# Minibinder trials against a Cytophagales DinB family protein

Target, DinB family protein (Cytophagales): MNRITFLKTLLGTGLAPAVVLASPAVNSLETEAQRIRLELLDAWAMSEKMTLLTAGQMPADAFDFKYTPEAMTFADQWRHCCQFTVSQLSGRLGVVNPYQTRQLPPVMTKGQIMDELRTMYAFVQKTIREVPDAKLLEKDDFMGSSIPNWRLIYTMENHIIHHRGQCMVYLRLKGVTPEGYLGW

Starting binder design, 68 residues: MLEKIKNPDTTKEEAWKLVKEFIEKKSKSTPFGMTPKDIFEAYDMINEAYGRFGSNKEVLDLKFKHVH

Co-folded model of the target and the binder:
Amino acid sequence: MNRITFLKTLLGTGLAPAVVLASPAVNSLETEAQRIRLELLDAWAMSEKMTLLTAGQMPADAFDFKYTPEAMTFADQWRHCCQFTVSQLSGRLGVVNPYQTRQLPPVMTKGQIMDELRTMYAFVQKTIREVPDAKLLEKDDFMGSSIPNWRLIYTMENHIIHHRGQCMVYLRLKGVTPEGYLGW
Amino acid sequence: MLEKIKNPDTTKEEAWKLVKEFIEKKSKSTPFGMTPKDIFEAYDMINEAYGRFGSNKEVLDLKFKHVH
């Protein structure tokens, strides 16, 4: 029930004092959630910039490079980031999972990886903007720990950082000097 | 294994059991755990089962043993 609907319901006689238009508790939750959304959007915009820079520096013919037979290729690293992030966020936050109707190809080119990274970041940014305030602030179990759902979104970025850091080594092994660190 | 999840006769309980058993088996399939190919198939299975039956918290909490 929004504030206008609540006011009409509460005052069925039409005698509405302006004082009833806002609840401090509701406003506090909306302000906290909005602050968190803005912070998350800023962090994920920086993450996208760093990711596209790092992934984009590798020559296309080196996207199948791996440093040992059991390792992920450079392409696999980014595919894994996309699939893990989307699966975890959709399953835990109750949003539509784009991979339930579209499977990624078994082997992905640089162009396909770069496009999929952009798609994954757009999915996360849309999720941050659209998840209800109460859901963002609600605590849920994550791997045995009680954390607020907005922390889950930060946890997904931490996972990408882990893999992006590994990809710096892939670049160096292929003779590419990584761009300087841009994050904060 | 993805085709088994897609089978219209497969129930919610059967689908999630197949996912868990696949991950457990493949985590032991090499000295280093799951191969990248098996990780990707596990995601395909999870995403298919999610679309049919909704999410499964226990599966989302599973850690895949693999080379990072």
């Amino acid at each position: 029930m929004n504030r206008i609907t609540f006011l009409k319901t509460l005052l069925g006689t039409g005698l509405a004092p302006a004082v009833v238009l806002a609840s401090p508790a509701v406003n506090s939750l909306e302000t906290e959630a909005q602050r968190i959304r803005l912070e998350l959007l800023d962090a994920w915009a920086m993450s996208e910039k760093m990711t596209l820079l790092t992934a984009g520096q590798m020559p296309a013919d080196a996207f199948d490079f791996k440093y040992t037979p059991e390792a992920m290729t450079f392409a696999d690293q980014w595919r894994h980031c996309c699939q893990f992030t989307v699966s975890q966020l959709s399953g835990r936050l109750g949003v539509v999972n784009p991979y339930q109707t579209r499977q990624l190809p078994p082997v992905m080119t640089k162009g396909q990886i770069m496009d999929e990274l952009r798609t994954m970041y757009a999915f996360v940014q849309k999720t941050i903007r659209e998840v209800p305030d109460a859901k963002l602030l609600e605590k849920d179990d994550f791997m045995g720990s009680s954390i607020p759902n907005w922390r889950l979104i930060y946890t997904m970025e931490n996972h990408i950082i882990h893999h992006r850091g590994q990809c710096m080594v892939y670049l160096r092994l292929k003779g590419v000097t990584p761009e300087g660190y841009l994050g904060w | 294994m993805l085709e088994k999840i897609k089978n219209p006769d497969t129930t919610k309980e059967e689908a999630w059991k197949l996912v868990k058993e696949f991950i457990e088996k493949k985590s032991k399939s090499t000295p280093f755990g799951m191969t990248p190919k098996d990780i990707f198939e596990a995601y395909d299975m999870i995403n298919e089962a999610y679309g049919r039956f909704g999410s499964n918290k226990e599966v989302l909490d599973l850690k895949f043993k693999h080379v990072h």

Structures and outcomes on this page are all computed: each label rests on how a structure prediction model scored the interface, and no assay was run.

## Trial 1: F32M/D61E

This trial changed two binder residues. F32, in the loop before helix 3, packed against the target's E70. D61, on helix 4, formed a salt bridge with the target's R92 and packed on M143, though it also sat near D141, another negative charge.

The predicted effect was strongly negative, and the starting design remained the current lead. The model could not place this variant with confidence, so its new contacts are unknown. E61 kept the negative charge but was longer, which may have disturbed a tight charge pairing. Because F32M came with it, the loss cannot be assigned to either change.

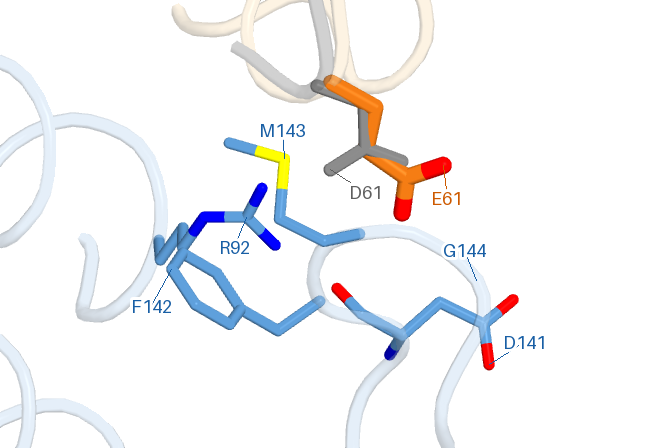
Close-up of D61E, with the old side chain in gray, the new one in orange and target residues R92, D141, F142, M143 and G144 in blue. Dashes in these pictures mark polar contacts in a single prediction; the text goes by what most predictions agree on, which may be fewer bonds.

## Trial 2: L60V

L60 sits on helix 4 of the binder. Its side chain packed on the target's Q88, G91 and R92, while its backbone hydrogen-bonded to Q88 and R92.

With valine there, the predicted effect was strongly negative, and the current lead did not change. No reliable docked structure came back, so the replacement contacts could not be read. Valine is also greasy but smaller than leucine, so it probably filled the space beside Q88, G91 and R92 less well.

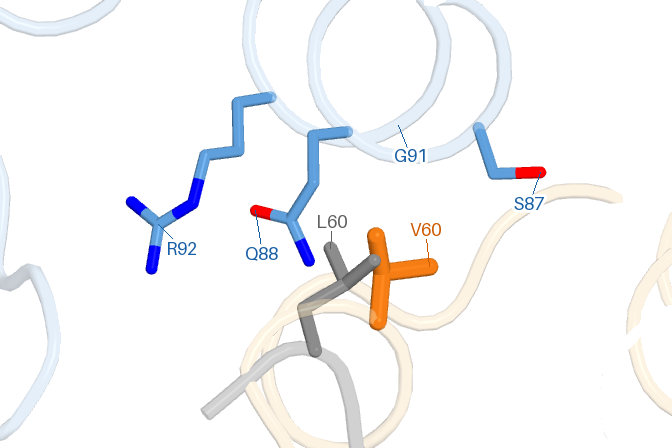
Close-up of L60V beside target residues S87, Q88, G91 and R92.

## Trial 3: I46A

I46 is on helix 3 of the binder and had no lasting contact with the target. The change to alanine cut a large greasy side chain down to a single methyl group.

The predicted effect was positive, and I46A was carried forward as the current lead. A46 did not touch the target either. Elsewhere, the binder's F64 now packed on the target's Q88 and M156, while N47 lost a hydrogen bond to S87. The contacts at position 46 do not explain the gain; the smaller side chain may have let the binder settle slightly differently.

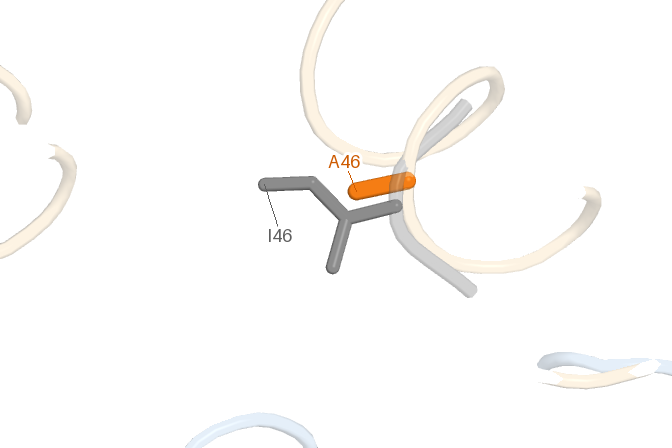
Close-up of I46A, where no target residue is close enough to be drawn.

## Trial 4: L60Y

This trial returned to L60 on helix 4, which still packed on the target's Q88, G91 and R92 and made backbone hydrogen bonds to Q88 and R92. Tyrosine replaced it with a larger, aromatic side chain carrying a hydroxyl.

The predicted effect was strongly negative, so I46A alone stayed in the current lead. The model gave no trustworthy placement for the variant. Tyrosine was likely too bulky for a site that leucine filled, just as the smaller valine had also fared badly.

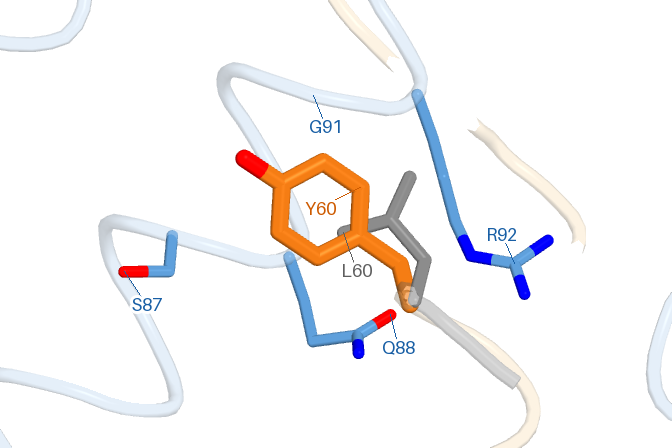
Close-up of L60Y beside target residues S87, Q88, G91 and R92.

## Trial 5: K65Y

K65 lies near the end of helix 4 in the binder, where it made only light contact with the target's M143. The change swapped a flexible, positively charged side chain for a rigid aromatic one.

The predicted effect was strongly negative, and the current lead was kept. The complex was not modelled confidently, so nothing firm can be said about what Y65 touched. K65's slight contact does not account for so large a loss. Crowding by the aromatic ring is one possibility.

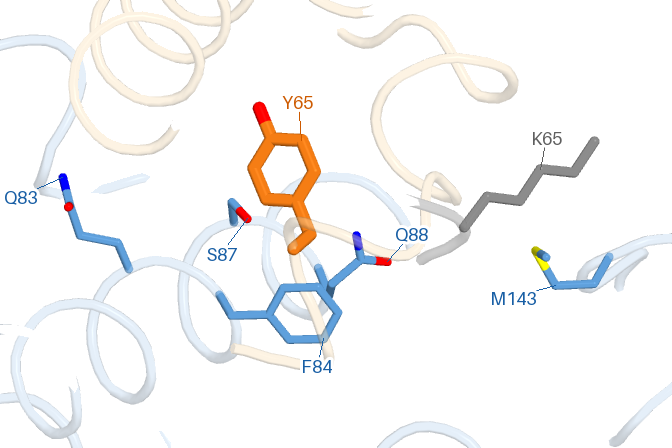
Close-up of K65Y, with the variant laid onto the earlier design's pose, near target residues Q83, F84, S87, Q88 and M143.

## Trial 6: F40N

F40, on helix 3 of the binder, packed on three target residues: D76, R79 and H80. Asparagine is smaller and polar, so this change traded aromatic surface for hydrogen-bonding ability.

The predicted effect was negative, and F40 stayed in the current lead. N40 hydrogen-bonded to R79 and packed against it, but the packing on D76 and H80 was gone. Nearby, the binder's D44 gained a salt bridge with R79, and N47 gained a hydrogen bond to Q83. These new polar contacts apparently did not make up for the lost aromatic packing.

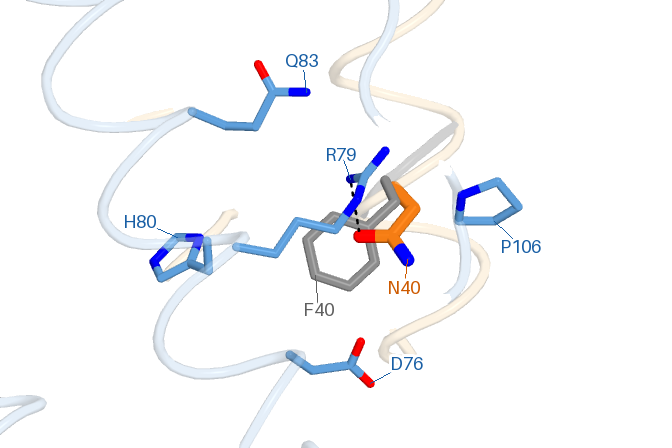
Close-up of F40N beside target residues D76, R79, H80, Q83 and P106.

## Trial 7: N47F/S55I

Both changes replaced polar binder residues with greasy ones. N47, on helix 3, hydrogen-bonded to the target's N97 and packed on Y99. S55, in the loop between helices 3 and 4, packed on G91, and its side chain hydrogen-bonded to that residue's backbone.

The predicted effect was strongly negative, and neither change was kept. The variant had no dependable modelled position. Neither phenylalanine nor isoleucine has a side chain that can form the hydrogen bonds made by the residues they replaced, which may explain the loss. The trial does not show which position mattered more.

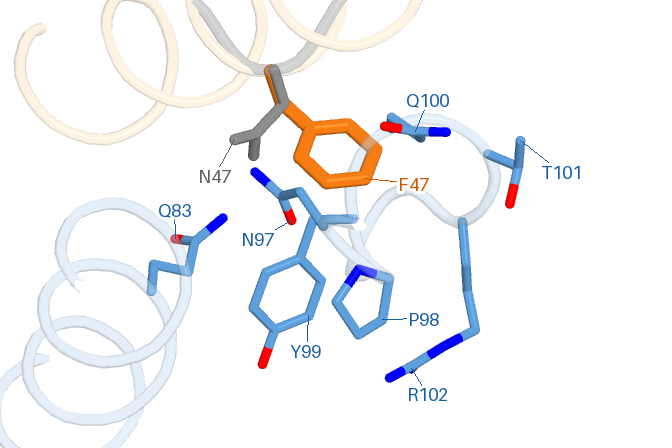
Close-up of N47F, with the variant laid onto the earlier design's pose, near target residues Q83, N97, P98, Y99, Q100, T101 and R102.

## Trial 8: Y50Q/V67N

Y50, on helix 3 of the binder, packed on the target's S90, G91, N97 and Q100, and its side chain hydrogen-bonded to the backbone of S90 and V95. V67, in the binder's C-terminal loop, only brushed H80 and F84. Glutamine and asparagine took their places.

The predicted effect was positive, and both changes joined I46A in the current lead. Q50 made fewer contacts than the tyrosine, keeping a hydrogen bond to S90. N67 gained more: hydrogen bonds to H80 and H159, and packing on F84. Helix 4's K57 lost its salt bridge with D141. The new polar contacts at N67 may have helped, but the two changes were not tested apart.

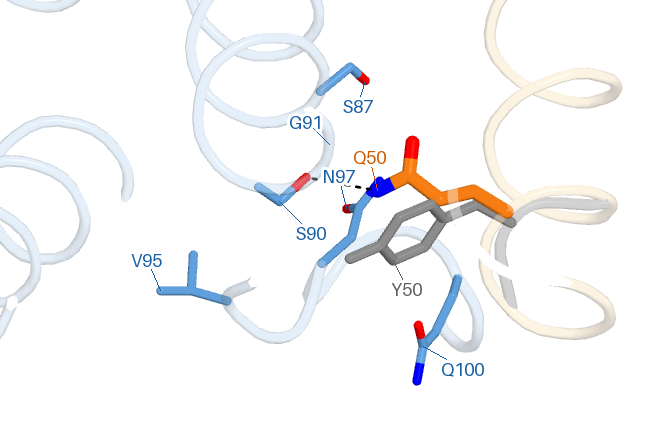
Close-up of Y50Q beside target residues S87, S90, G91, V95, N97 and Q100.

## Trial 9: Q50L/D61I

Both positions had been changed before. Q50 now hydrogen-bonded to the target's S90, while D61 still paired with R92 and packed on M143. Leucine and isoleucine removed the polar group from one position and the negative charge from the other.

The predicted effect was strongly negative, leaving the current lead as it was. The model settled on no clear arrangement, so the new contacts are unknown. Losing D61's charge opposite R92 is a plausible cause, but Q50L changed at the same time and the trial cannot separate them.

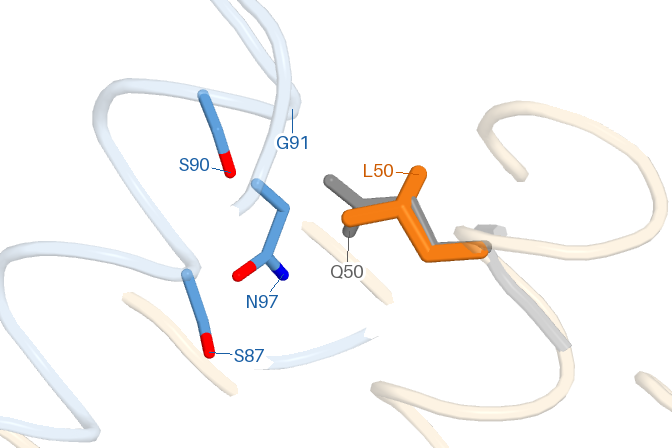
Close-up of Q50L, with the variant laid onto the earlier design's pose, near target residues S87, S90, G91 and N97.

## Trial 10: L2H

L2 sits near the start of the binder, on helix 1, and made only a faint contact with the target's Q103. Histidine exchanged a greasy side chain for a polar aromatic one.

The predicted effect was neutral, and the current lead kept L2. H2 touched Q103 just as lightly. With so little contact before or after, the side chain here probably had little influence on the interface.

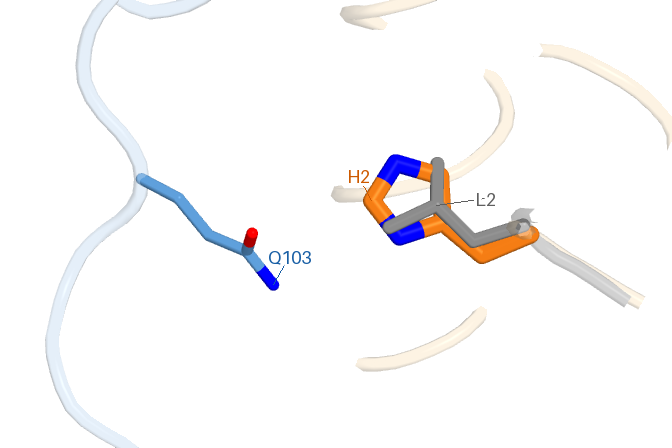
Close-up of L2H beside target residue Q103.

## Trial 11: S55Q/L60Y

This trial paired a new change at S55 with the L60Y change tried earlier. In the binder's loop, S55 packed on the target's G91 and hydrogen-bonded to its backbone. On helix 4, L60 packed on Q88, G91 and R92, with backbone hydrogen bonds to Q88 and R92.

The predicted effect was strongly negative, and neither change was carried forward. Again the variant lacked a confident structure. L60Y had already done badly alone, and its bulk could account for this result too. S55Q may have added to the harm, since glutamine is much larger than serine, but its own effect remains unknown.

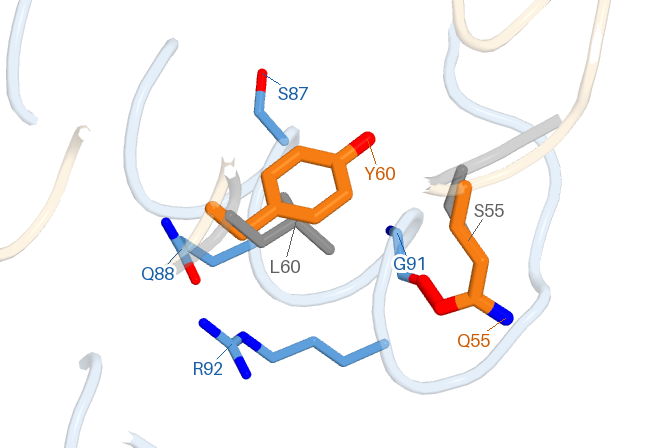
Close-up of L60Y/S55Q beside target residues S87, Q88, G91 and R92.

## Trial 12: H68I

H68 is the binder's last residue. In the current lead it lay lightly against the target's H159, H162 and H163. Isoleucine replaced a polar aromatic side chain with a greasy one.

The predicted effect was positive, and H68I joined I46A, Y50Q and V67N in the current lead. I68 now lightly touched H80 and F84. On helix 3, P36 gained packing on E70, F40 gained packing on M72, and N47's side chain gained a hydrogen bond to the backbone of Y99. In exchange, Y43 and D44 lost hydrogen bonds to H80 and Q103, and Y43 no longer packed on F84. The faint contacts of I68 do not clearly explain the gain.

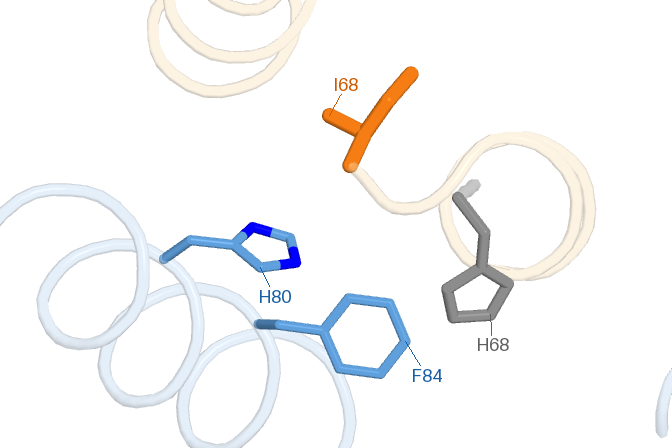
Close-up of H68I, with the old binder laid onto the new pose, near target residues H80 and F84.

## Trial 13: Q50T

Q50, on helix 3 of the binder, held its hydrogen bond to the target's S90. Threonine is also polar and uncharged, but shorter.

The predicted effect was strongly negative, so Q50 stayed. The model offered no firm position for the variant. Threonine may have been too short to fill the place of glutamine, even though it can still form hydrogen bonds.

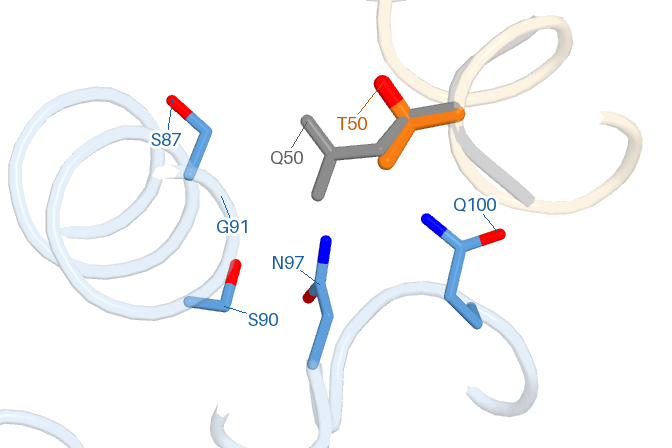
Close-up of Q50T, with the variant laid onto the earlier design's pose, near target residues S87, S90, G91, N97 and Q100.

## Trial 14: N47M

N47 had become a hub of polar contacts on helix 3. Its side chain hydrogen-bonded to the target's N97 and Q100 and to the backbone of Y99, while its own backbone also bonded to Q100. Methionine is greasy and flexible.

The predicted effect was strongly negative, and the current lead kept N47. M47 held no lasting contact with the target. P36 and I39 also lost their packing on M72, and P36 its packing on E70, while E48 gained a hydrogen bond to Q103. Methionine's side chain could not replace asparagine's hydrogen bonds, the likeliest reason for the loss.

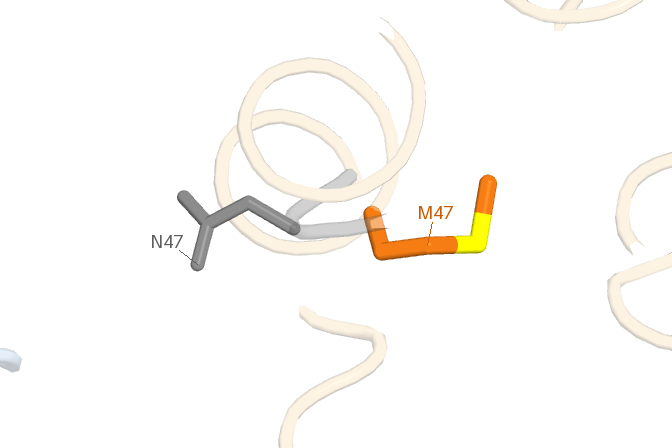
Close-up of N47M, with the old binder laid onto the new pose and no target residue close enough to be drawn.

## Trial 15: Q50L

This trial tested Q50L without a partner change. As before, Q50 on helix 3 of the binder hydrogen-bonded to the target's S90.

The predicted effect was neutral, and the current lead kept glutamine. L50 lost the hydrogen bond and only grazed S87 and Q100. K57 gained packing on D141 and K65 on M143, while S55 lost its packing on G91 and L60 its packing on Q88. Leucine is close to glutamine in size, so size may matter more here than polarity. The result also makes D61I the likelier source of the earlier double change's loss, although the lead had since gained H68I.

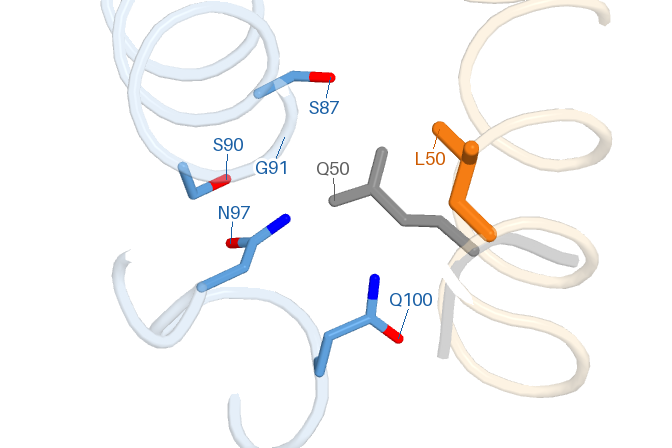
Close-up of Q50L beside target residues S87, S90, G91, N97 and Q100.

## Trial 16: I39Y/F40E

These neighbors on helix 3 of the binder both packed on the target's M72. F40 also packed on D76, R79 and H80. Tyrosine brought a larger aromatic group with a hydroxyl, and glutamate a negative charge.

The predicted effect was negative, and neither change was kept. Y39 hydrogen-bonded to H80 and Q83, and E40 formed a salt bridge with R79, but the packing on M72 disappeared, including that of P36. As with F40N, polar contact with R79 apparently did not make up for lost greasy packing, though the part played by I39Y is unclear.

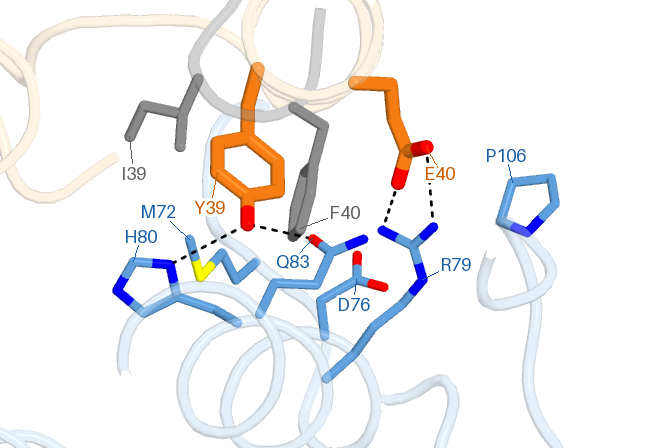
Close-up of F40E/I39Y beside target residues M72, D76, R79, H80, Q83 and P106.

## Final design

The best design carried I46A, Y50Q, V67N and H68I, and its predicted improvement over the start was large.

Final binder design: MLEKIKNPDTTKEEAWKLVKEFIEKKSKSTPFGMTPKDIFEAYDMANEAQGRFGSNKEVLDLKFKHNI

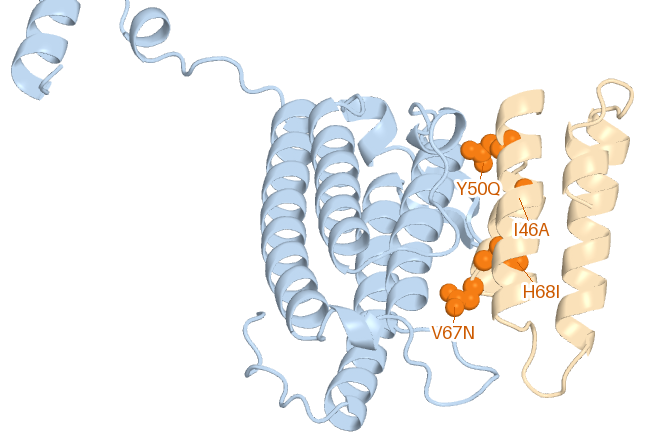
The whole final complex, with the target in pale blue, the binder in pale orange and the side chains changed by I46A, Y50Q, V67N and H68I as orange spheres.

## What this target wants from a binder

The predictions favor a greasy face at the start of helix 3. There P36, I39 and F40 pack around the target's M72, and F40 also reaches D76, R79 and H80. Position 40 wants an aromatic side chain: asparagine and glutamate both gained contact with R79, yet both variants lost ground, the second alongside I39Y.

Further along that helix, position 47 wants asparagine, which hydrogen-bonds to the target's N97, Y99 and Q100. Methionine failed there alone, and phenylalanine failed in a pair. Position 50 tolerates glutamine or leucine, but not the shorter threonine.

On helix 4, position 60 wants leucine against Q88, G91 and R92; both smaller valine and larger tyrosine were strongly unfavorable. Aspartate at 61 is worth keeping opposite R92, though its replacements were only tried in pairs. F64 packs in a greasy pocket that includes F84, F142, M143 and M156, and was never varied. Tyrosine at 65 is best avoided.

In the loops, small, polar S55 suits G91, but its changes were never isolated. N67 hydrogen-bonds to H80, H159 and H163, and isoleucine at 68 was favored without a clear contact-based reason. Position 46 shows that a residue off the interface can still matter, since alanine helped there without touching the target.